A leucine near the C-terminus of the target, an HTH LytTR-type domain-containing protein from an unclassified Lysinibacillus, marks the site occupied by the starting nanobody. It lies in a helix, near an exposed strand edge and some acidic side chains.

The target sequence, possibly one domain of the full protein, is: MQVARMELGKVVVYMVDGDWFEIKETLQELENLLGEQFVRISKSAIVNIDSIKTVKASFNGTMELYLENGYEEVISRTYRKQFKERLGVK

The starting nanobody is: QVQLQESGGGLVQAGGSLRLSCAASGSDFTLVRAGWYRQAPGKEREFVAGITYRGTARYADSVKGRFTISRDNAKNTVYLQMNSLKPEDTAVYYCAVRAAVLVDPVEGIYNLENYWGQGTQVTVSS

Co-folded model of the target and the binder:
Amino acid sequence: MQVARMELGKVVVYMVDGDWFEIKETLQELENLLGEQFVRISKSAIVNIDSIKTVKASFNGTMELYLENGYEEVISRTYRKQFKERLGVK
Amino acid sequence: QVQLQESGGGLVQAGGSLRLSCAASGSDFTLVRAGWYRQAPGKEREFVAGITYRGTARYADSVKGRFTISRDNAKNTVYLQMNSLKPEDTAVYYCAVRAAVLVDPVEGIYNLENYWGQGTQVTVSS
Repeated sequence: MQVARMELGKVVVYMVDGDWFEIKETLQELENLLGEQFVRISKSAIVNIDSIKTVKASFNGTMELYLENGYEEVISRTYRKQFKERLGVK
Repeated sequence: QVQLQESGGGLVQAGGSLRLSCAASGSDFTLVRAGWYRQAPGKEREFVAGITYRGTARYADSVKGRFTISRDNAKNTVYLQMNSLKPEDTAVYYCAVRAAVLVDPVEGIYNLENYWGQGTQVTVSS
């Protein structure tokens, strides 16, 4: 699993090979099932730390993630501290 | 760039102990994850132990209860304490890390990159 997102009221899991599927679990339930390798980055997304290529801070208090294979995600202001603590970055 | 240097390997009798060290060096990085892998002659490299930045450890079933992984973030060093060694533990042990490397301090840009050490031989005689 590379990233899980809330899309149209359903949680969609995106795999490293480009496959995707819907699941019944909420993001909260999925977060509780996943290990420390996965981190909640917003109300609508969980990301696999191993899929992150680049992290960039933004002046508006968010952070931008660039994933393997070119996908991009945004860490919301509320989740920024948790994310930084998980990776040990400033 | 991050460089890894393993040490602490050697020859030991079955039932003995060794402590491996992996020292990471370079500019402005953190070790997001670190671990040990091993490769015996004629076999594929296999996972031994891993540890997260916050200190959560996990182990291959074959080493649980005998090996302990730890880290010292101030020294950027990862350790593998190997107790009750068996001849089956004979292998080259590789340190592997995933590092967040600060590549642009003005823009606050980190790259996450994987690095491998050169390996250290562990030989357990019967």

All structures and binding effects described here come from computation, not measurement. Residues are numbered sequentially along each chain rather than by an antibody convention. Every substitution is in the binder, whose binding loops are CDR1, CDR2 and CDR3.

## Variant 1: Gly55Ala

Gly55, in the binder's CDR2, has no consistent contact with the target. Grafting Gly55Ala onto the starting design leaves its predicted grip essentially unchanged. Alanine makes no lasting contact either, so the added methyl group probably has nothing to act on. Glycine is retained.

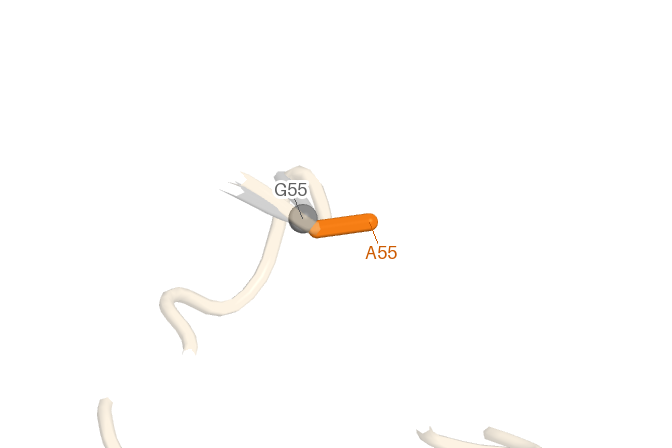
Gly55Ala is shown with the old residue gray and the new one orange; target residues, blue in close-ups, are too distant to appear here. Only one of the repeated predictions is pictured each time, with dashes for its possible hydrogen bonds; only those that persist from model to model count as bonds in the text.

## Variant 2: Arg54His and Arg98Tyr

Arg54 in CDR2 forms a salt bridge with target Glu36 and lies against target Arg86. Arg98 in CDR3 hydrogen-bonds to the backbone of target Asp50 and Ile52. With Arg54His and Arg98Tyr in place, predicted binding is far weaker than for the starting design. No reliable bound arrangement emerges. Neither replacement reproduces arginine's reach and charge, a plausible cause, but their effects cannot be separated.

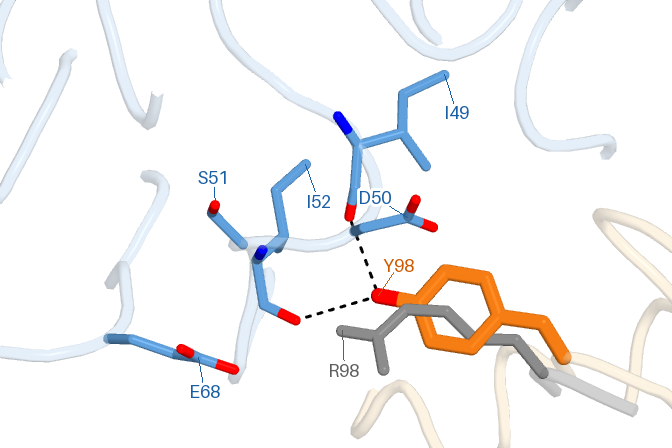
Arg98Tyr is shown with target Ile49, Asp50, Ser51, Ile52 and Glu68.

## Variant 3: Leu112Lys

Leu112 in CDR3 rests against target Ile52 and pairs its backbone with that of target Lys53. The prediction for Leu112Lys is that binding falls sharply. The binder cannot be placed with confidence, possibly because lysine brings a charge onto a nonpolar surface. Leucine stays.

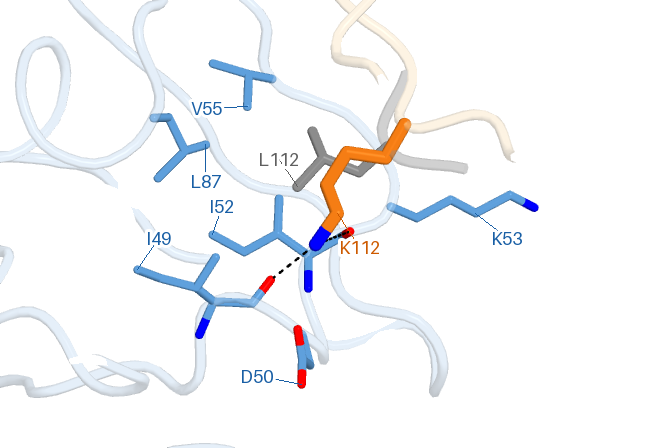
Leu112Lys is shown among target residues including Ile52, Lys53, Val55 and Leu87.

## Variant 4: Val32Phe

Val32 in CDR1 touches target Leu87, the leucine that marks the site. Adding Val32Phe leaves the modelled grip about the same. The ring keeps that contact and reaches target Ile49, but binder Tyr53, Arg54 and Tyr110 give up contacts near the target's C-terminus. Gains and losses may cancel, and valine is kept.

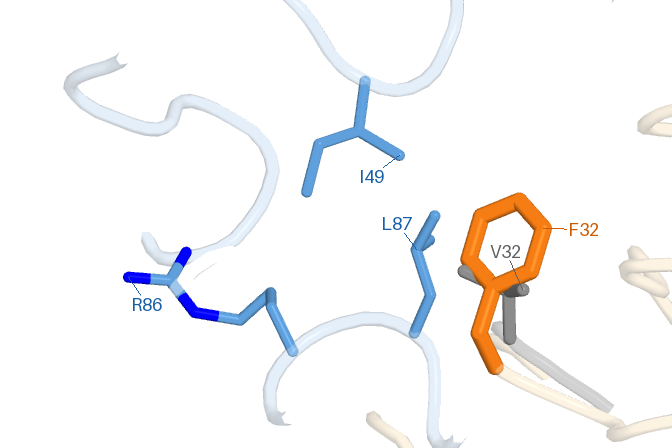
Val32Phe is shown beside target Ile49, Arg86 and Leu87.

## Variant 5: Arg98Trp and Gly108Ser

In CDR3, Arg98 bonds to the target backbone at Asp50 and Ile52, while Gly108 makes a backbone hydrogen bond with target Ala57. With Arg98Trp and Gly108Ser in place, computed binding is much weaker than for the starting design. The complex is too uncertain for contacts to be read. Lost arginine hydrogen bonds, a less flexible backbone at position 108, or both could be responsible.

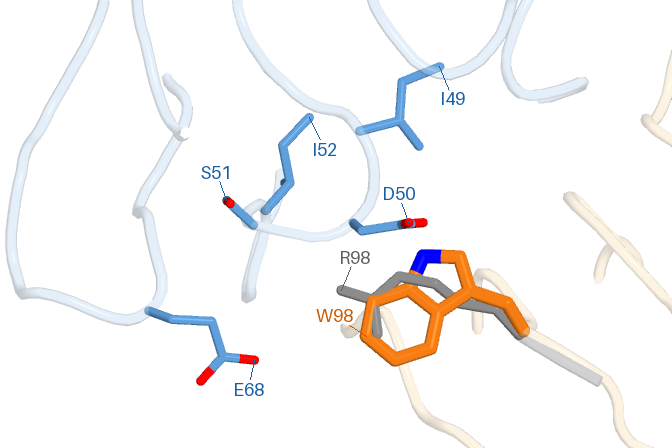
Arg98Trp is shown with target Ile49 through Ile52 and Glu68.

## Variant 6: Tyr53Trp and Arg98Trp

Tyr53 in CDR2 lies against target Leu87 and Gly88, and binder Arg98 sits against target Asp50. For Tyr53Trp with Arg98Trp, predicted binding is down steeply, again without a dependable structure. Every variant so far with an aromatic residue at position 98 fares badly, which suggests that a ring suits this polar spot poorly, although none tests it alone. The starting design remains the best design so far.

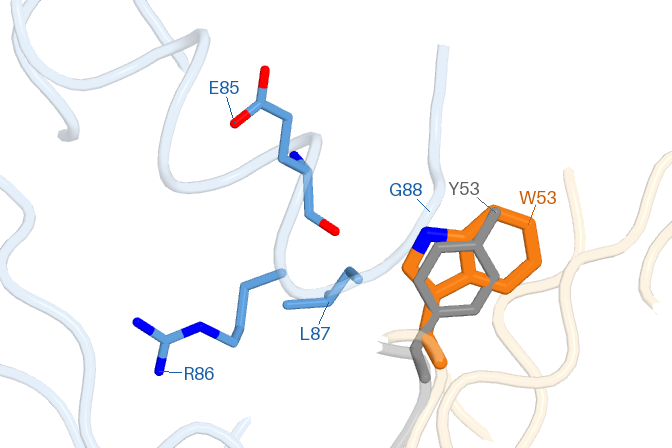
Tyr53Trp is shown near target Glu85, Arg86, Leu87 and Gly88.

## Variant 7: Tyr110Trp

Tyr110 in CDR3 pairs its backbone with target Val55, touches target Val89 and hydrogen-bonds to the backbone of target Lys90. Grafting Tyr110Trp onto the starting design improves its predicted grip. Tryptophan gives up the Lys90 bond, keeps the backbone pairing and lies against both valines. Binder Arg98 also gains a salt bridge with target Asp50. The larger ring probably covers this nonpolar patch more fully, and Tyr110Trp is carried forward.

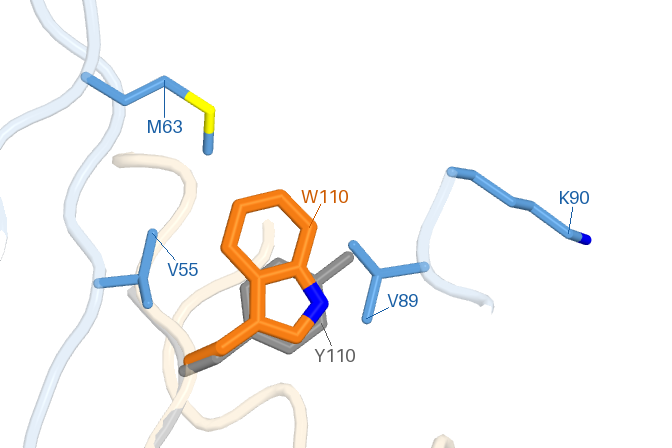
Tyr110Trp is shown with target Val55, Met63, Val89 and Lys90.

## Variant 8: Thr30Ser

Thr30 in CDR1 hydrogen-bonds to the backbone of target Leu87 and touches target Gly88. With Thr30Ser in place, expected binding is about the same as for the best design so far. Serine bonds to the backbone of both residues, suggesting that the hydroxyl matters more than threonine's methyl group. The substitution is not adopted.

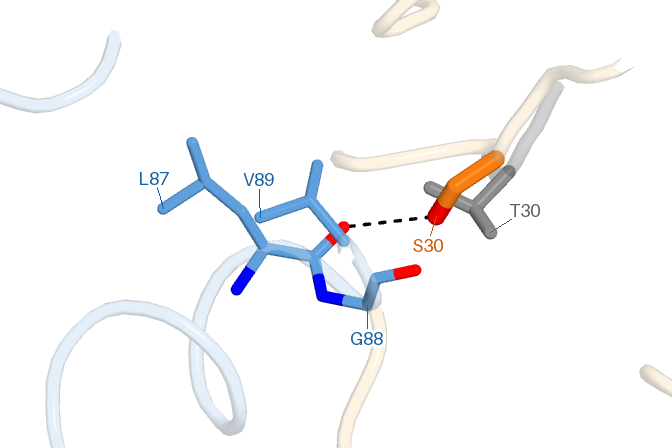
Thr30Ser is shown beside target Leu87, Gly88 and Val89.

## Variant 9: Leu112Asn

In the best design so far, binder Leu112 nestles against target Ile52 and Leu87. The prediction for Leu112Asn is a large drop in binding. Asparagine preserves the backbone pairing with target Lys53 and adds a hydrogen bond to the backbone of target Ile52, but the nonpolar packing disappears. As with lysine, a polar group appears to be a poor exchange for hydrophobic contact here.

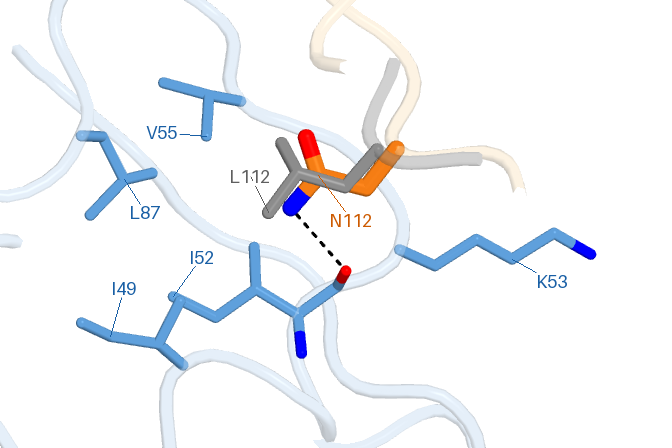
Leu112Asn is shown with target Ile49, Ile52, Lys53, Val55 and Leu87.

## Variant 10: Val32Ile and Leu112Arg

Binder Val32 and Leu112 both touch target Leu87, and Leu112 also meets target Ile52. Introducing Val32Ile and Leu112Arg greatly loosens the predicted grip, and no trustworthy placement is found. Given the lysine and asparagine results, the charge at position 112 is the likelier cause, though the effect of Val32Ile alone is unknown. Neither is kept.

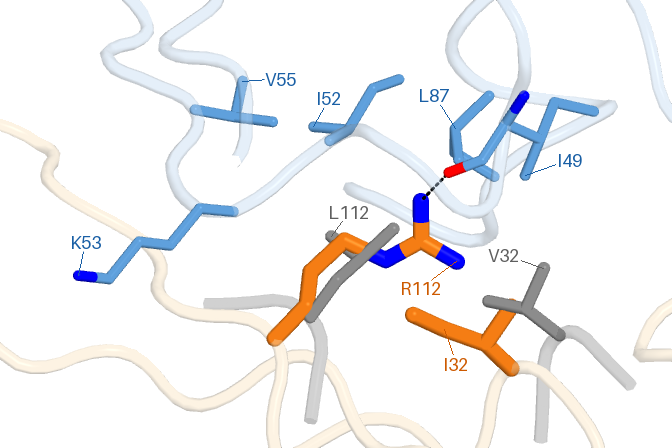
Leu112Arg and Val32Ile are shown with target residues including Ile49, Ile52 and Leu87.

## Variant 11: Thr52Phe and Arg58Leu

In CDR2, Thr52 touches and hydrogen-bonds to target Glu36, whereas Arg58 has no persistent target contact. With Thr52Phe and Arg58Leu in place, predicted binding is stronger than for the best design so far. Phenylalanine loses the hydrogen bond but spans target Glu36 and Gln37, while binder Val32 and Arg98 gain contact with target Ile49. The ring may benefit from covering the carbon portions of polar side chains. Leu58 stays off the target, but an indirect contribution cannot be excluded. Both substitutions are carried forward.

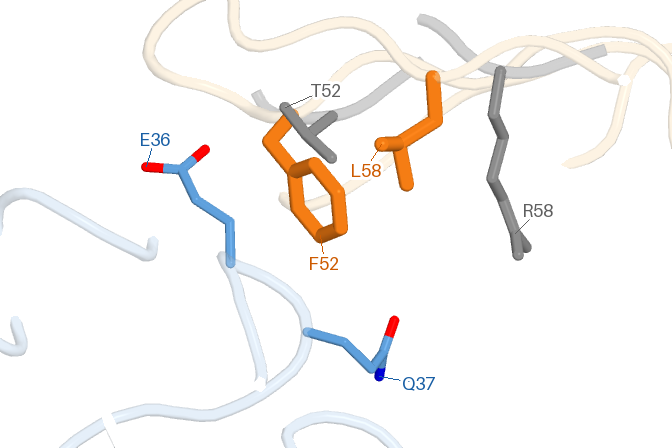
Thr52Phe and Arg58Leu are shown with target Glu36 and Gln37.

## Variant 12: Tyr53Phe

Binder Tyr53 covers target Leu87 and Gly88. For Tyr53Phe, which removes its hydroxyl, computed binding is flat. Phenylalanine touches the same residues, so the ring seems sufficient. Binder Trp110 loses its packing against target Val55 without evident cost. Tyrosine is retained.

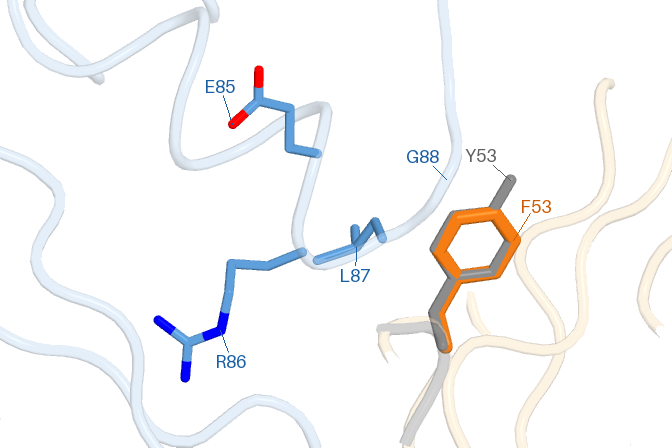
Tyr53Phe is shown alongside target Glu85 through Gly88.

## Variant 13: Arg33Asn

Arg33 in CDR1 forms a salt bridge with target Asp50 and a hydrogen bond with target Gln37. Grafting Arg33Asn onto the best design so far loosens its modelled grip. Asparagine keeps the hydrogen bond but not the salt bridge, and binder Val32 and Arg98 no longer rest against target Ile49. The missing positive charge near Asp50 is the likely reason, and arginine stays.

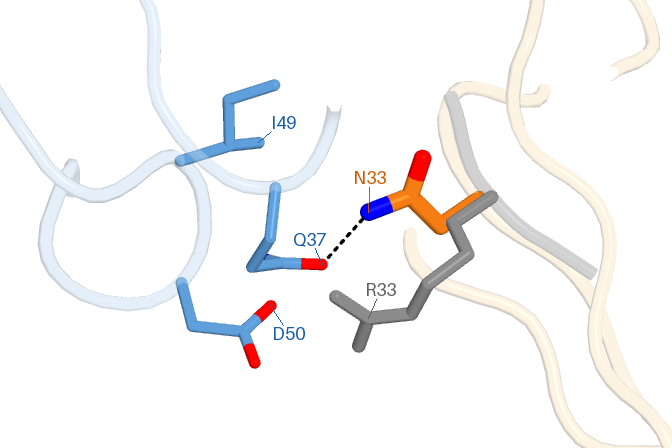
Arg33Asn is shown with target Gln37, Ile49 and Asp50.

## Variant 14: Thr30Phe

Binder Thr30 sits against target Gly88 and bonds to the backbone of target Leu87. With Thr30Phe in place, predicted binding is far weaker than for the best design so far. The ring extends across target Gly88, Val89 and Lys90, but the hydrogen bond is gone, and binder Arg98 and Trp110 lose some packing. Together with the tolerance of serine, this suggests a preference for a small side chain bearing a hydroxyl.

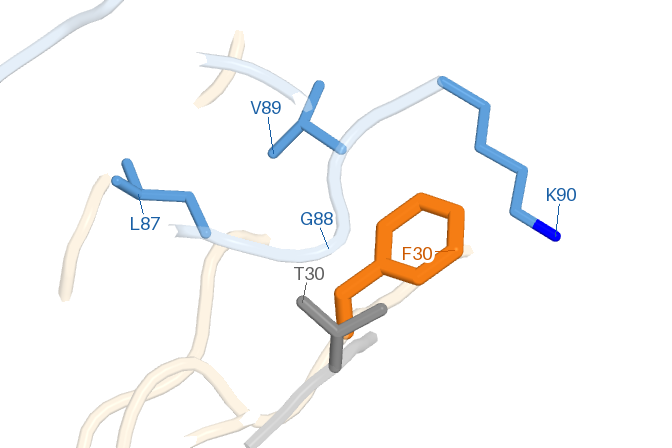
Thr30Phe is shown against target Leu87, Gly88, Val89 and Lys90.

## Variant 15: Asn111Asp

Asn111 in CDR3 hydrogen-bonds to target Thr54. The prediction for Asn111Asp is that binding holds roughly level. The similarly shaped aspartate keeps this bond, which probably explains the tolerance, even though binder Ile109, Trp110 and Leu112 shed some packing. Asparagine is kept.

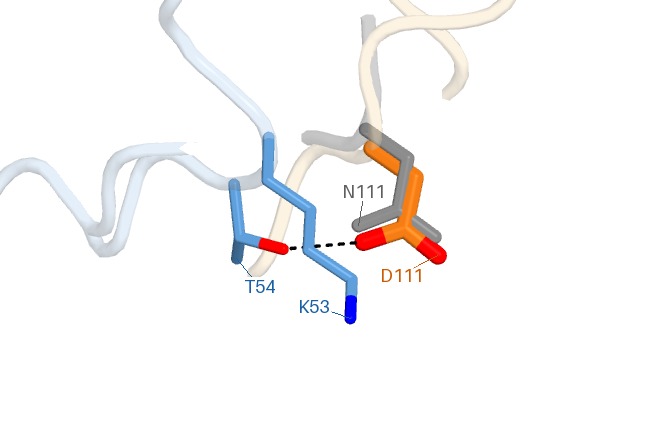
Asn111Asp is shown next to target Lys53 and Thr54.

## Variant 16: Phe52Leu and Thr56Ile

In CDR2, Phe52 spans target Glu36 and Gln37, and Thr56 touches and hydrogen-bonds to that glutamate. Adding Phe52Leu and Thr56Ile to the best design so far severely weakens its expected grip. Both new side chains touch Glu36, but the Gln37 packing and the hydrogen bond are lost, as are contacts with target Ile49. Reduced coverage and a carboxylate deprived of a polar partner may both contribute. The pair is discarded.

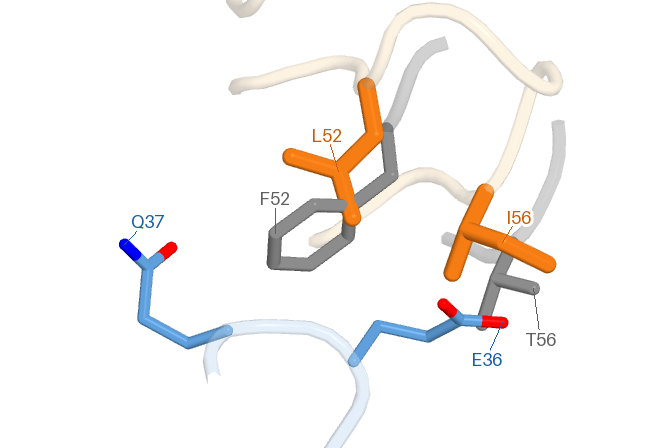
Phe52Leu and Thr56Ile are shown with target Glu36 and Gln37.

## Variant 17: Thr56Pro

Binder Thr56, a hydrogen-bond partner of target Glu36, now changes alone. With Thr56Pro in place, computed binding is weaker than for the best design so far. Proline touches the glutamate without bonding to it, and binder Arg54 loses its salt bridge there and its packing against target Arg86. Like the isoleucine variant, this points to a role for the hydroxyl, although proline may also distort the loop.

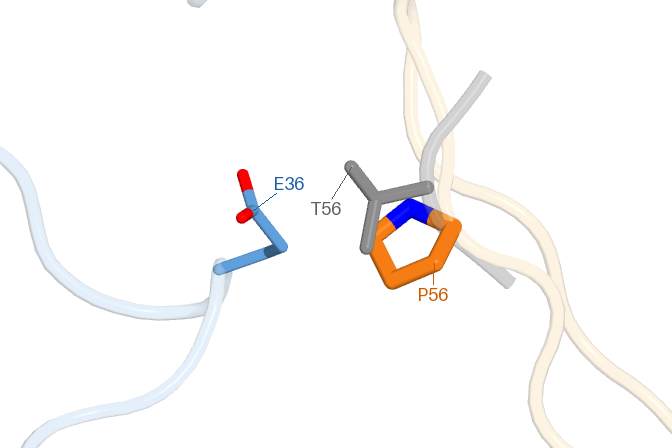
Thr56Pro is shown beside target Glu36.

## Variant 18: Arg54Lys and Arg98Glu

Binder Arg54 pairs with target Glu36. Binder Arg98 forms a salt bridge with target Asp50 and bonds to the target backbone at Ile49, Asp50 and Ile52. For Arg54Lys with Arg98Glu, predicted binding is down. Lysine lies against target Glu85 and Arg86 without the Glu36 bridge, and glutamate only grazes target Ile49. Glutamate cannot donate hydrogen bonds to backbone carbonyls and is probably repelled by Asp50, but either substitution could contribute. Neither is adopted.

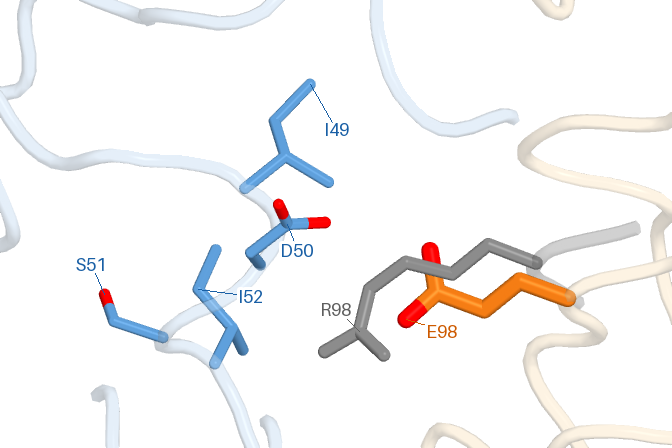
Arg98Glu is shown with target Ile49, Asp50, Ser51 and Ile52.

## Final design and target preferences

The best design overall is variant 11, which carries Thr52Phe, Arg58Leu and Tyr110Trp. It is predicted to bind better than the starting nanobody, and its interface is modelled with moderate confidence.

Its sequence is: QVQLQESGGGLVQAGGSLRLSCAASGSDFTLVRAGWYRQAPGKEREFVAGIFYRGTALYADSVKGRFTISRDNAKNTVYLQMNSLKPEDTAVYYCAVRAAVLVDPVEGIWNLENYWGQGTQVTVSS

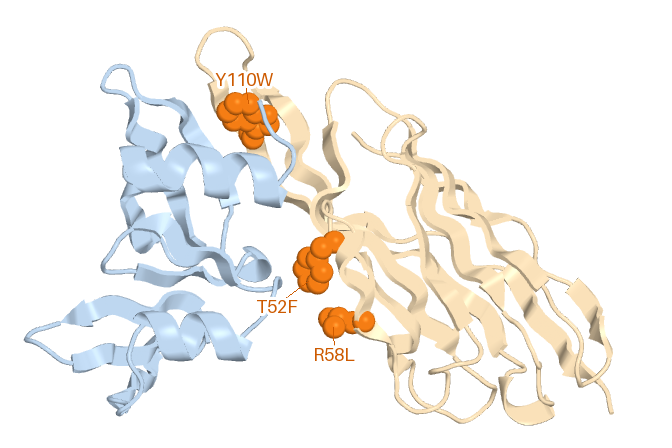
The final complex is shown with the target pale blue, the binder pale orange and the side chains that differ from the start as orange spheres.

The predictions favor a CDR3 that pairs its backbone with the target strand at Lys53, Val55 and Ala57 and places hydrophobic side chains alongside. Leucine suits binder position 112, against target Ile52 and Leu87. Tryptophan suits position 110, where the final model has it against target Val55, Met63 and Val89.

Around target Asp50, the predictions favor arginine at binder position 33 and probably at 98, though the latter changes only in paired substitutions. Around target Glu36, they favor a hydrogen-bond donor at binder position 56 and phenylalanine at 52, the latter introduced together with Leu58, while binder Arg54 supplies a salt bridge. At the target's C-terminal backbone, they favor threonine or serine at binder position 30.

Val32Phe, Tyr53Phe, Gly55Ala and Asn111Asp are tolerated without predicted gain. The changes to avoid in the binder, on this computed evidence, are polar or charged residues at 112, a bulky ring at 30, proline at 56, and removal of the positive charges facing target Asp50.